Antibody mutations at the surface of FliW

FliW is a flagellar assembly factor, here from Carboxydothermus hydrogenoformans. Its site combines hydrophobic strands with loops bearing prolines and charged side chains.

The target sequence: MFILRLFSPAFGEIEADESQIFSFPEGLPGFSHLKKFLLIRHRDNSPFFFLIAIDEPEIYFILIEPSRLLADYHVELSCEQQGLLHLSEETPVLSLNIVRIPPEAKEMIINLKAPVVFNLQEKIARQIILDADYPVRYPIPLSKVKEKADAGTK

Our starting antibody Fv: VH: QVQLVQPGAEVKKPGTSVKLSCKASGGTFSDYAIHWVRQAPGQGLEWIGEIIPIYGTANYAQKFQGRATLTVDKSTSTAYMELSSLRSEDTAVYYCAREDMVWGSKQKWGMDVWGQGTLLTVSS VL: DIVMTQSPDSLAMSLGERVTLNCKASQSVIRYLSWYQQKPGQSPKLLIYWASARATGVPDRFSGSGSATDFTLTISSVQAEDVADYHCQQYSKYPKTFGQGTKLEIK

Co-folded model of the target and the binder:
């Protein structure tokens, strides 16, 4: 009962344990009806994650952990946002950003305005719209991502 | 099938303001950026700005900062562009266009749906 | 602002000929480049995004290439319905800017 099995056209057959499943009480933009997502890391030491809809596994998002790439990027949550995520001072939190990679591109575009914030204890998550004036479309070369990821393995 | 419906024409005097509309028919703006682009007679296309309602952001070309204001009325699925201090050089066709902002496996790229344009004539 | 310069300003081609349209950016736009088709009296229509990807419903005869500052739109075999103005647009940096356009006619 602790192993989830599902099939995704993009990923094939996936086995995951329940600790990787997150509840999205309001879903994601364009998919407000999708309330459960599987979060998997692309591979060991990769800054990339996939967020896969359990009920419609053909729907997925590519996420990146920006802290390894963008030292000045800070996710500041309001008191209301902290409450919606059930956060306290001790709650372990993961913040990831949705990206897109254009066809044939050597770069990616990060949505820095609206990170996805995960409560790792209660397994709930939400996309949060930051008050700070961060761009929705932030381009970065994939080569820069590769270099940072490789450096982090040491 | 989504269509962006714009009025055909507007006539204004210099020094006044205009508020141009762009209504989504057969869809909504909830997951889209709405762009405004103009084309003066015999000229190319000029990007004015964009509004992204879900993220509460708007971006403007520097030339239009302080003169153009982009808004969206979600209840009527209508986007607006207000342009103030009109001059004869503002005579152009004004287009609205949408861009899909849902960045998942099903995303679409670019400004894929355009309105038919509103001809704004500014003359004394 | 990034200046986009298209060449030629206009051209006339015979049916079935290969057409190459050029677009040059004043600074690198990487691959943040789209091509739009605008038929007489109509609004623009997206043809190409990310320098080389065809938009939905765009015929295979249209292709885009290039990166950084130099881009091309190629029509492999020109058809009568391809009579239009063609615009390139960069979206690497704000403000998003268009080239002045290239007018394509059929002889």
């Amino acid at each position: 009962m602790f192993i989830l099995r599902l099939f995704s056209p993009a990923f094939g057959e996936i086995e995951a344990d329940e600790s990787q499943i997150f509840s999205f009480p309001e879903g994601l933009p364009g998919f407000s009806h999708l309330k459960k997502f599987l979060l998997i890391r692309h591979r060991d030491n990769s800054p990339f994650f996939f967020l896969i809809a359990i009920d419609e596994p053909e729907i997925y998002f590519i996420l990146i952990e920006p802290s390894r790439l963008l030292a000045d990027y800070h996710v500041e949550l309001s008191c209301e946002q902290q409450g919606l995520l059930h956060l306290s001072e001790e709650t372990p939190v993961l913040s990831l950003n949705i990206v897109r990679i254009p066809p044939e591109a050597k770069e990616m575009i990060i949505n820095l305005k609206a990170p996805v914030v995960f409560n790792l204890q209660e397994k709930i998550a939400r996309q949060i719209i930051l008050d700070a004036d961060y761009p929705v479309r932030y381009p970065i070369p994939l080569s820069k991502v590769k270099e940072k990821a490789d450096a982090g393995t040491k | 099938q989504v269509q962006l419906v714009q009025p055909g024409a507007e006539v204004k005097k210099p020094g006044t303001s205009v508020k141009l509309s762009c209504k989504a028919s057969g869809g909504t703006f909830s997951d889209y950026a709405i762009h405004w682009v103009r084309q003066a007679p015999g000229q190319g296309l000029e990007w004015i700005g964009e509004i992204i309602p879900i993220y509460g952001t708007a971006n403007y070309a520097q030339k239009f900062q302080g003169r153009a204001t982009l808004t969206v009325d979600k209840s009527t699925s209508t986007a607006y562009m207000e342009l103030s201090s009109l001059r004869s050089e503002d005579t152009a066709v004004y287009y609205c266009a949408r861009e899909d902002m849902v960045w998942g496996s099903k995303q679409k790229w670019g400004m894929d749906v355009w309105g038919q344009g509103t001809l704004l004539t500014v003359s004394s | 602002d990034i200046v986009m310069t298209q060449s030629p300003d206009s051209l006339a081609m015979s049916l079935g000929e290969r057409v190459t349209l050029n677009c040059k950016a004043s600074q690198s736009v990487i691959r943040y480049l789209s091509w739009y088709q605008q038929k007489p009296g109509q609004s623009p229509k997206l043809l190409i995004y990310w320098a080389s990807a065809r938009a939905t419903g765009v015929p295979d005869r249209f292709s885009g290439s290039g990166s950084a500052t130099d881009f091309t739109l190629t029509i492999s075999s020109v058809q009568a319905e391809d009579v239009a103005d063609y615009h390139c647009q960069q979206y690497s940096k704000y403000p998003k800017t268009f080239g002045q356009g290239t007018k394509l006619e059929i002889k």

Nothing here is measured: the structures are computed, and each mutation's effect is inferred from the predicted interface. Numbering is sequential along each chain, and binder residues are marked VH or VL.

In the starting design, our first incumbent, VH W103 lies across the target's strands, while VL meets the loop around target P103. VH E50 and VH E99 form salt bridges with target R137, and VH E99 also pairs with target R100.

What is your verdict on VH Y55V with VL I30K: tighter, looser or the same? Far looser, in the prediction. VH Y55 hydrogen-bonds to target N111 and rests against A114, I129 and V136, while VL I30 touches target E107. Valine lacks tyrosine's reach and hydroxyl, but the mutant has no reliable pose, and we cannot separate the two effects. The incumbent stays.

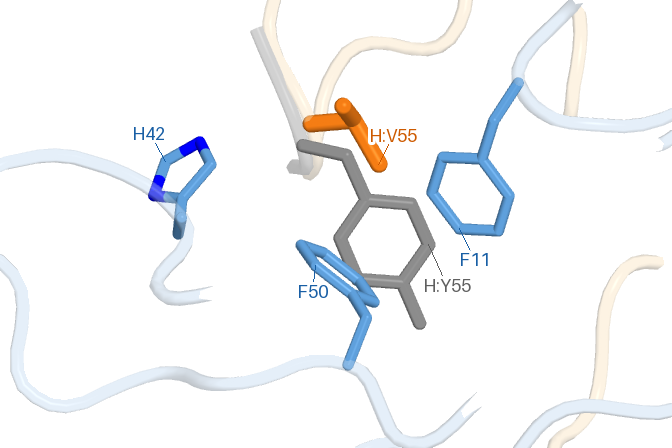
VH Y55V, with the old binder laid onto the new pose, shows the old side chain in gray, the new in orange, and target F11, H42 and F50 in blue. Dashes in these pictures mark polar contacts in a single prediction; the discussion ignores those that don't recur across predictions.

Weaker or stronger: the binder with VH I52E and VL I30N? Predicted weaker, so we keep neither. VH I52 only grazes target V136 and R137, and VL I30 leans on target E107. Both hydrophobic side chains turn polar, but the mutant's placement is too uncertain for contacts to explain the loss.

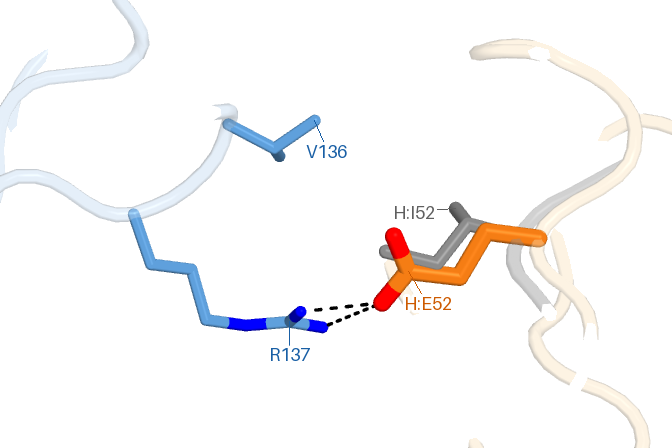
VH I52E is shown with target V136 and R137.

Should VH S105W with VH Q107Y be avoided? Yes, predicted binding drops sharply. In the incumbent, VH S105 hydrogen-bonds to the backbone of target E58 and Y60, and VH Q107 lies against target R100. Two large rings may not fit so close to the target, though the mutant yields no dependable pose to check.

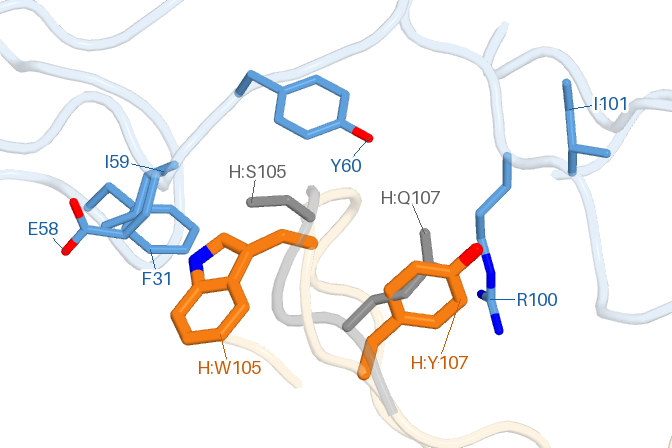
VH S105W and VH Q107Y are shown with target E58, I59, Y60 and R100.

Can you tell me if VL I30D with VL A53Y compromises binding? It doesn't; it greatly strengthens predicted binding. VL D30 trades packing against target E107 for contact with target K106, including a backbone hydrogen bond, despite E107's like charge nearby. VL Y53 meets target P103 as alanine did, now with a ring, a good partner for proline. VL Y32 also gains contacts with target P102 and the E107 backbone, while a few packing contacts elsewhere lapse. Either mutation may be responsible, and both enter the new incumbent.

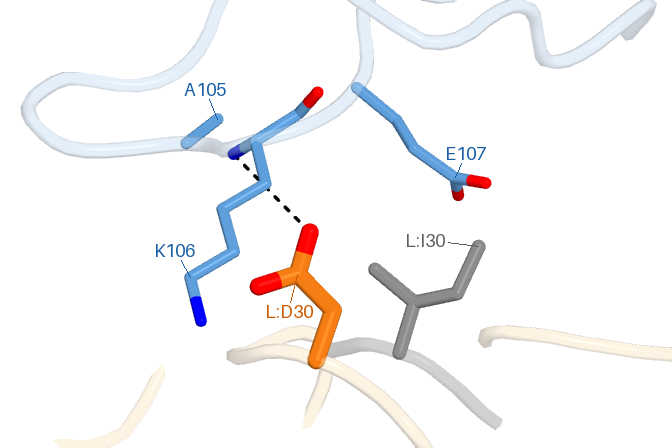
VL I30D is shown with target A105, K106 and E107.

Does VH W109Y leave binding unchanged? Yes, about unchanged, as modelled. The smaller ring keeps target R100 but loses P102, while VL W50 gains a hydrogen bond to the backbone of target P103. Either aromatic seems adequate, and the incumbent keeps its tryptophan.

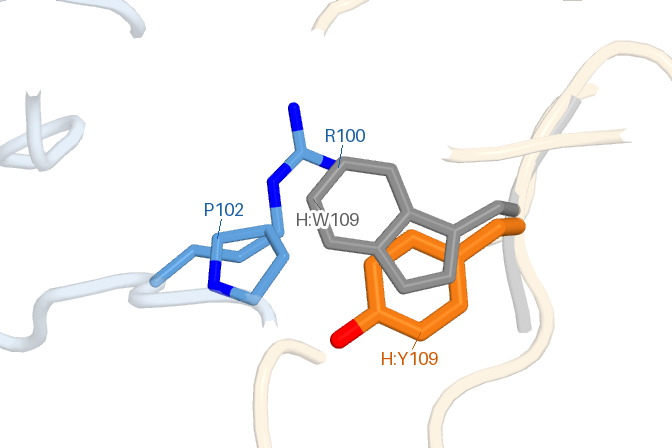
VH W109Y is shown with target R100 and P102.

Will VL K96D let the binder engage the target more strongly? No, far less strongly, by prediction. Lysine puts a positive charge beside target R137, and aspartate turns that into a salt bridge. Yet VH E99 loses its own bridge to R137, VH M101 loses contact with it, and VH V102 leaves target P29. The new acid may compete for an arginine that is already well held, at a cost that new packing elsewhere does not repay. The incumbent stands.

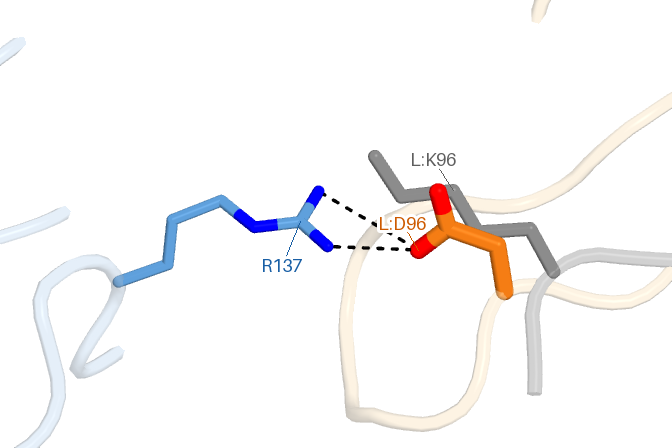
VL K96D is shown with target R137.

Tighter, looser or the same: how do you judge VH E50S? Far looser, as computed, with no trustworthy pose. Serine is short and neutral, so it cannot replace the salt bridge to target R137. This lone mutation suggests that the bridge is an anchor, and we keep the glutamate.

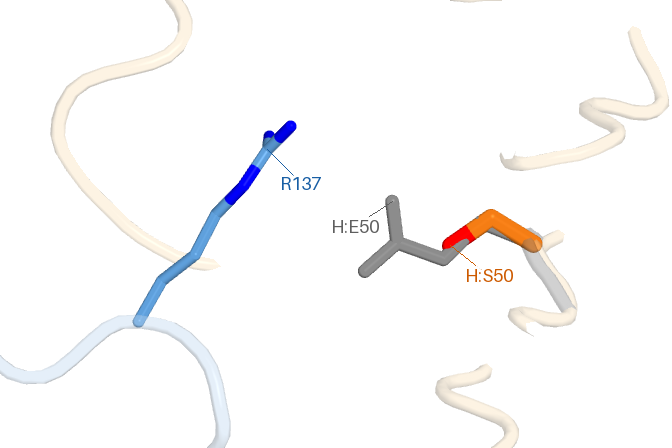
VH E50S is shown with target R137.

Is the binder with VL K96W weaker or stronger? Much stronger, the prediction says. Tryptophan removes the like charge beside target R137 and packs against it, with no other contacts changing. Aspartate also removed the repulsion, so the likely advantage is a neutral ring that accommodates the arginine without disturbing its partners. This mutant becomes the incumbent.

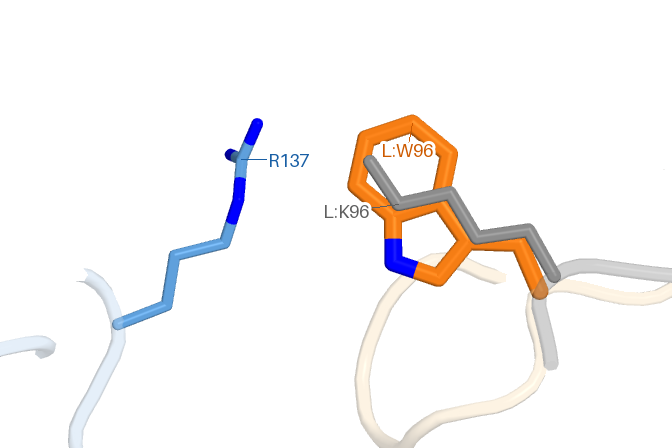
VL K96W is shown with target R137.

Should we avoid combining VH D31F, VL Y32D and VL Y53V? Not necessarily; the set is predicted to be roughly neutral. VH F31 exchanges a hydrogen bond to the backbone of target G30 for packing on P29 and G30. VL D32 gives up target I109 and the E107 backbone and only brushes P102, while VL V53 scarcely reaches target P103. Gains and losses may cancel, and the incumbent stays.

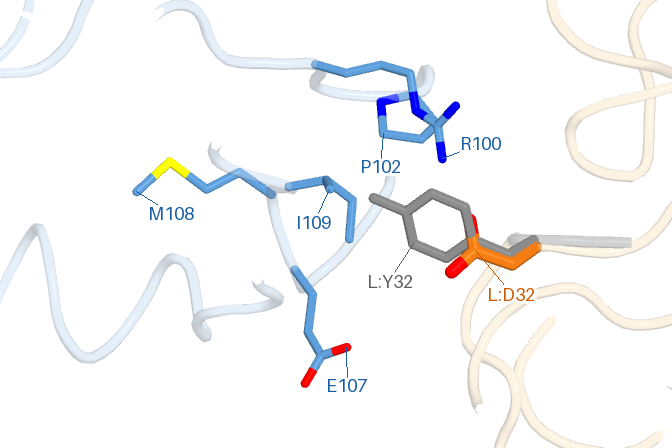
VL Y32D is shown with target P102, E107 and I109.

Would you say VH E50Q, VH W103Q and VL W50Y together compromise binding? Yes, predicted binding is badly compromised. VH Q50 loses the bridge to target R137. VH Q103 touches target I98 and hydrogen-bonds to N111, but abandons V99, R100, I109 and R137. VL Y50 keeps target P102 while losing R100 and P103. The lost charge and the lost broad ring are both plausible causes, and we carry nothing forward.

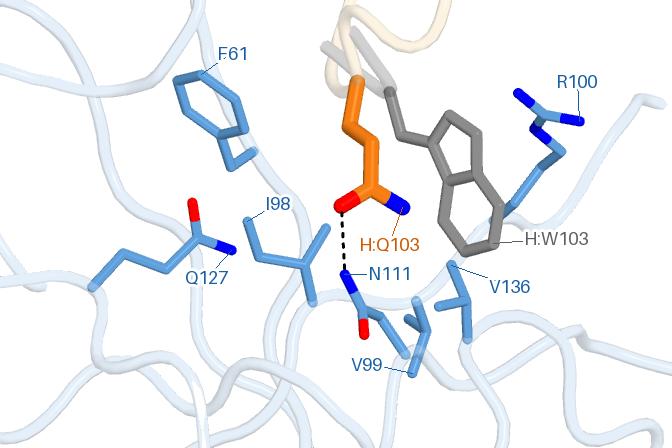
VH W103Q is shown with target I98, V99, R100 and N111.

Is binding unchanged by VH S105V with VL W50F? Yes, it is expected to be about the same. VH V105 replaces hydrogen bonds to target E58 and Y60 with packing against target F31 and I59. VL F50 retains only target P102. Modest hydrophobic packing may substitute for serine's bonds, but the incumbent holds its place.

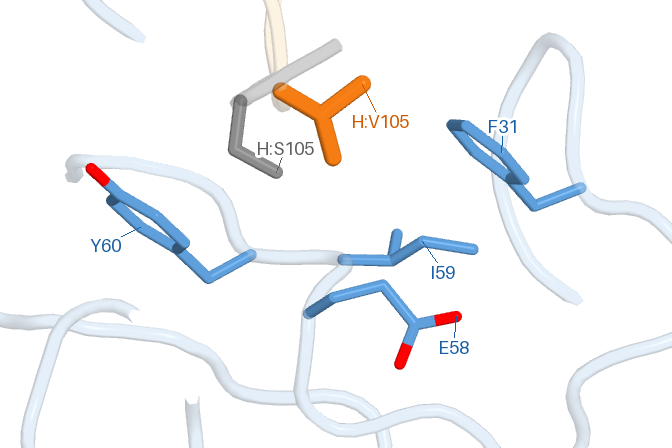
VH S105V is shown with target F31, E58, I59 and Y60.

Will VH V102H, VL W50D and VL S92Y make the binder engage more strongly? Yes, slightly more strongly, in the prediction. VH H102 keeps target F31 but loses P29 and F61. VL D50 turns packing against target R100 into a salt bridge, keeping P102 and releasing P103. VL Y92 packs against and hydrogen-bonds to target E107, which serine hardly reached. The new polar contacts may just outweigh the lost packing, and all three mutations join the incumbent.

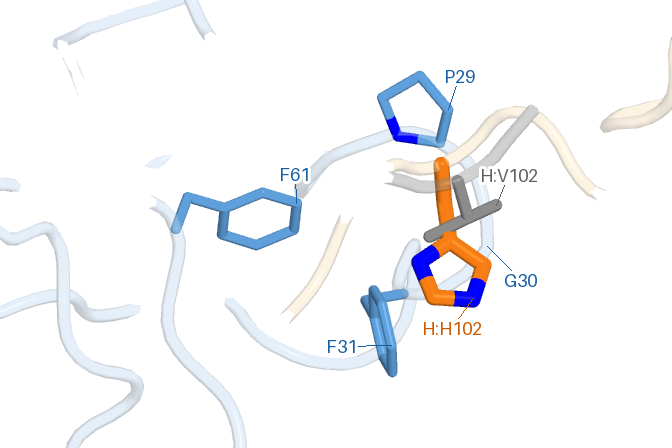
VH V102H is shown with target P29, F31 and F61.

Your verdict on VH D31S, VH Y55E and VH W103D: tighter, looser or the same? Predicted far looser, without a credible pose, so the incumbent remains. VH D31 ordinarily meets target P29 and G30, while the two aromatics cover much of the site's hydrophobic surface. Acids probably suit that surface poorly, though no single mutation can take the blame.

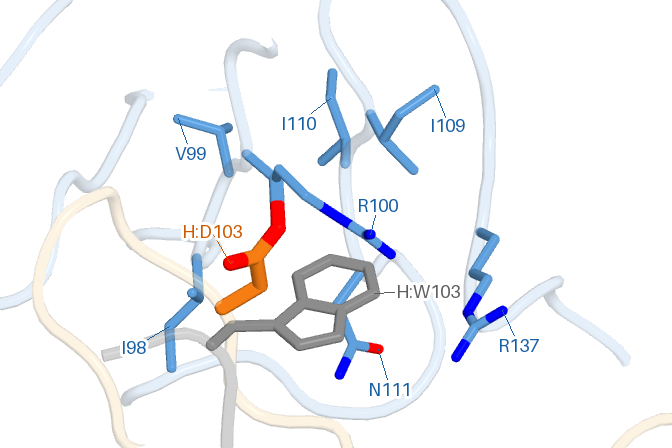
VH W103D is shown with target I98, V99, R100, I109 and R137.

Weaker or stronger with VH D31T and VH H35W? Weaker, as modelled, so both are left behind. VH T31 keeps target P29 but loses G30 and its backbone hydrogen bond. VH H35 just skims target R137, and tryptophan there finds no stable contact. VH M101 and VL Y94 also lose contacts with R137, perhaps because the added bulk disturbs its surroundings.

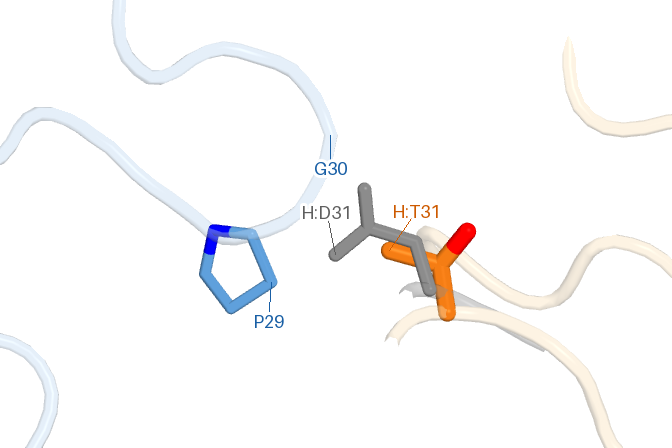
VH D31T is shown with target P29 and G30.

The best design carries VH V102H and VL I30D, W50D, A53Y, S92Y and K96W, and is predicted to bind far better than the start: VH: QVQLVQPGAEVKKPGTSVKLSCKASGGTFSDYAIHWVRQAPGQGLEWIGEIIPIYGTANYAQKFQGRATLTVDKSTSTAYMELSSLRSEDTAVYYCAREDMHWGSKQKWGMDVWGQGTLLTVSS VL: DIVMTQSPDSLAMSLGERVTLNCKASQSVDRYLSWYQQKPGQSPKLLIYDASYRATGVPDRFSGSGSATDFTLTISSVQAEDVADYHCQQYYKYPWTFGQGTKLEIK

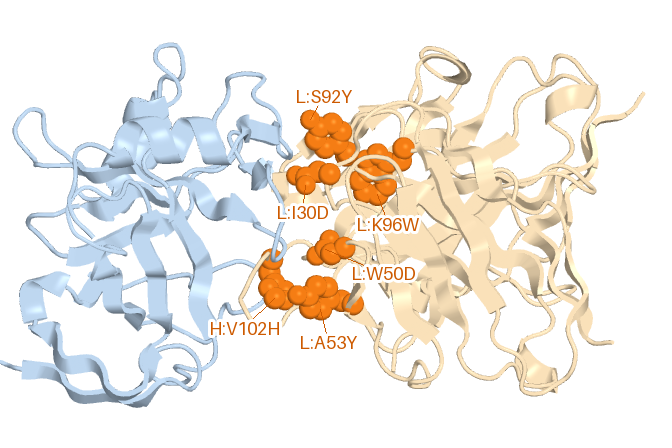
The final complex shows the target in pale blue and the binder in pale orange, with side chains that differ from the start as orange spheres.

So what does FliW want from a binder? The predictions favor surrounding target R137 with glutamates at VH 50 and VH 99 and a tryptophan at VL 96. They favor keeping broad aromatics at VH 55 and VH 103, although these were only changed alongside other positions. Along target R100 to E107, they favor aspartates at VL 30 and VL 50 and tyrosines at VL 53 and VL 92, again on evidence from combined mutations.

There is predicted latitude for tyrosine at VH 109 and, in the pairing tried, valine at VH 105. The predictions argue against removing the acid at VH 50, placing lysine or aspartate at VL 96, or putting large rings at both VH 105 and VH 107. Judge any new salt bridge together with the contacts it displaces.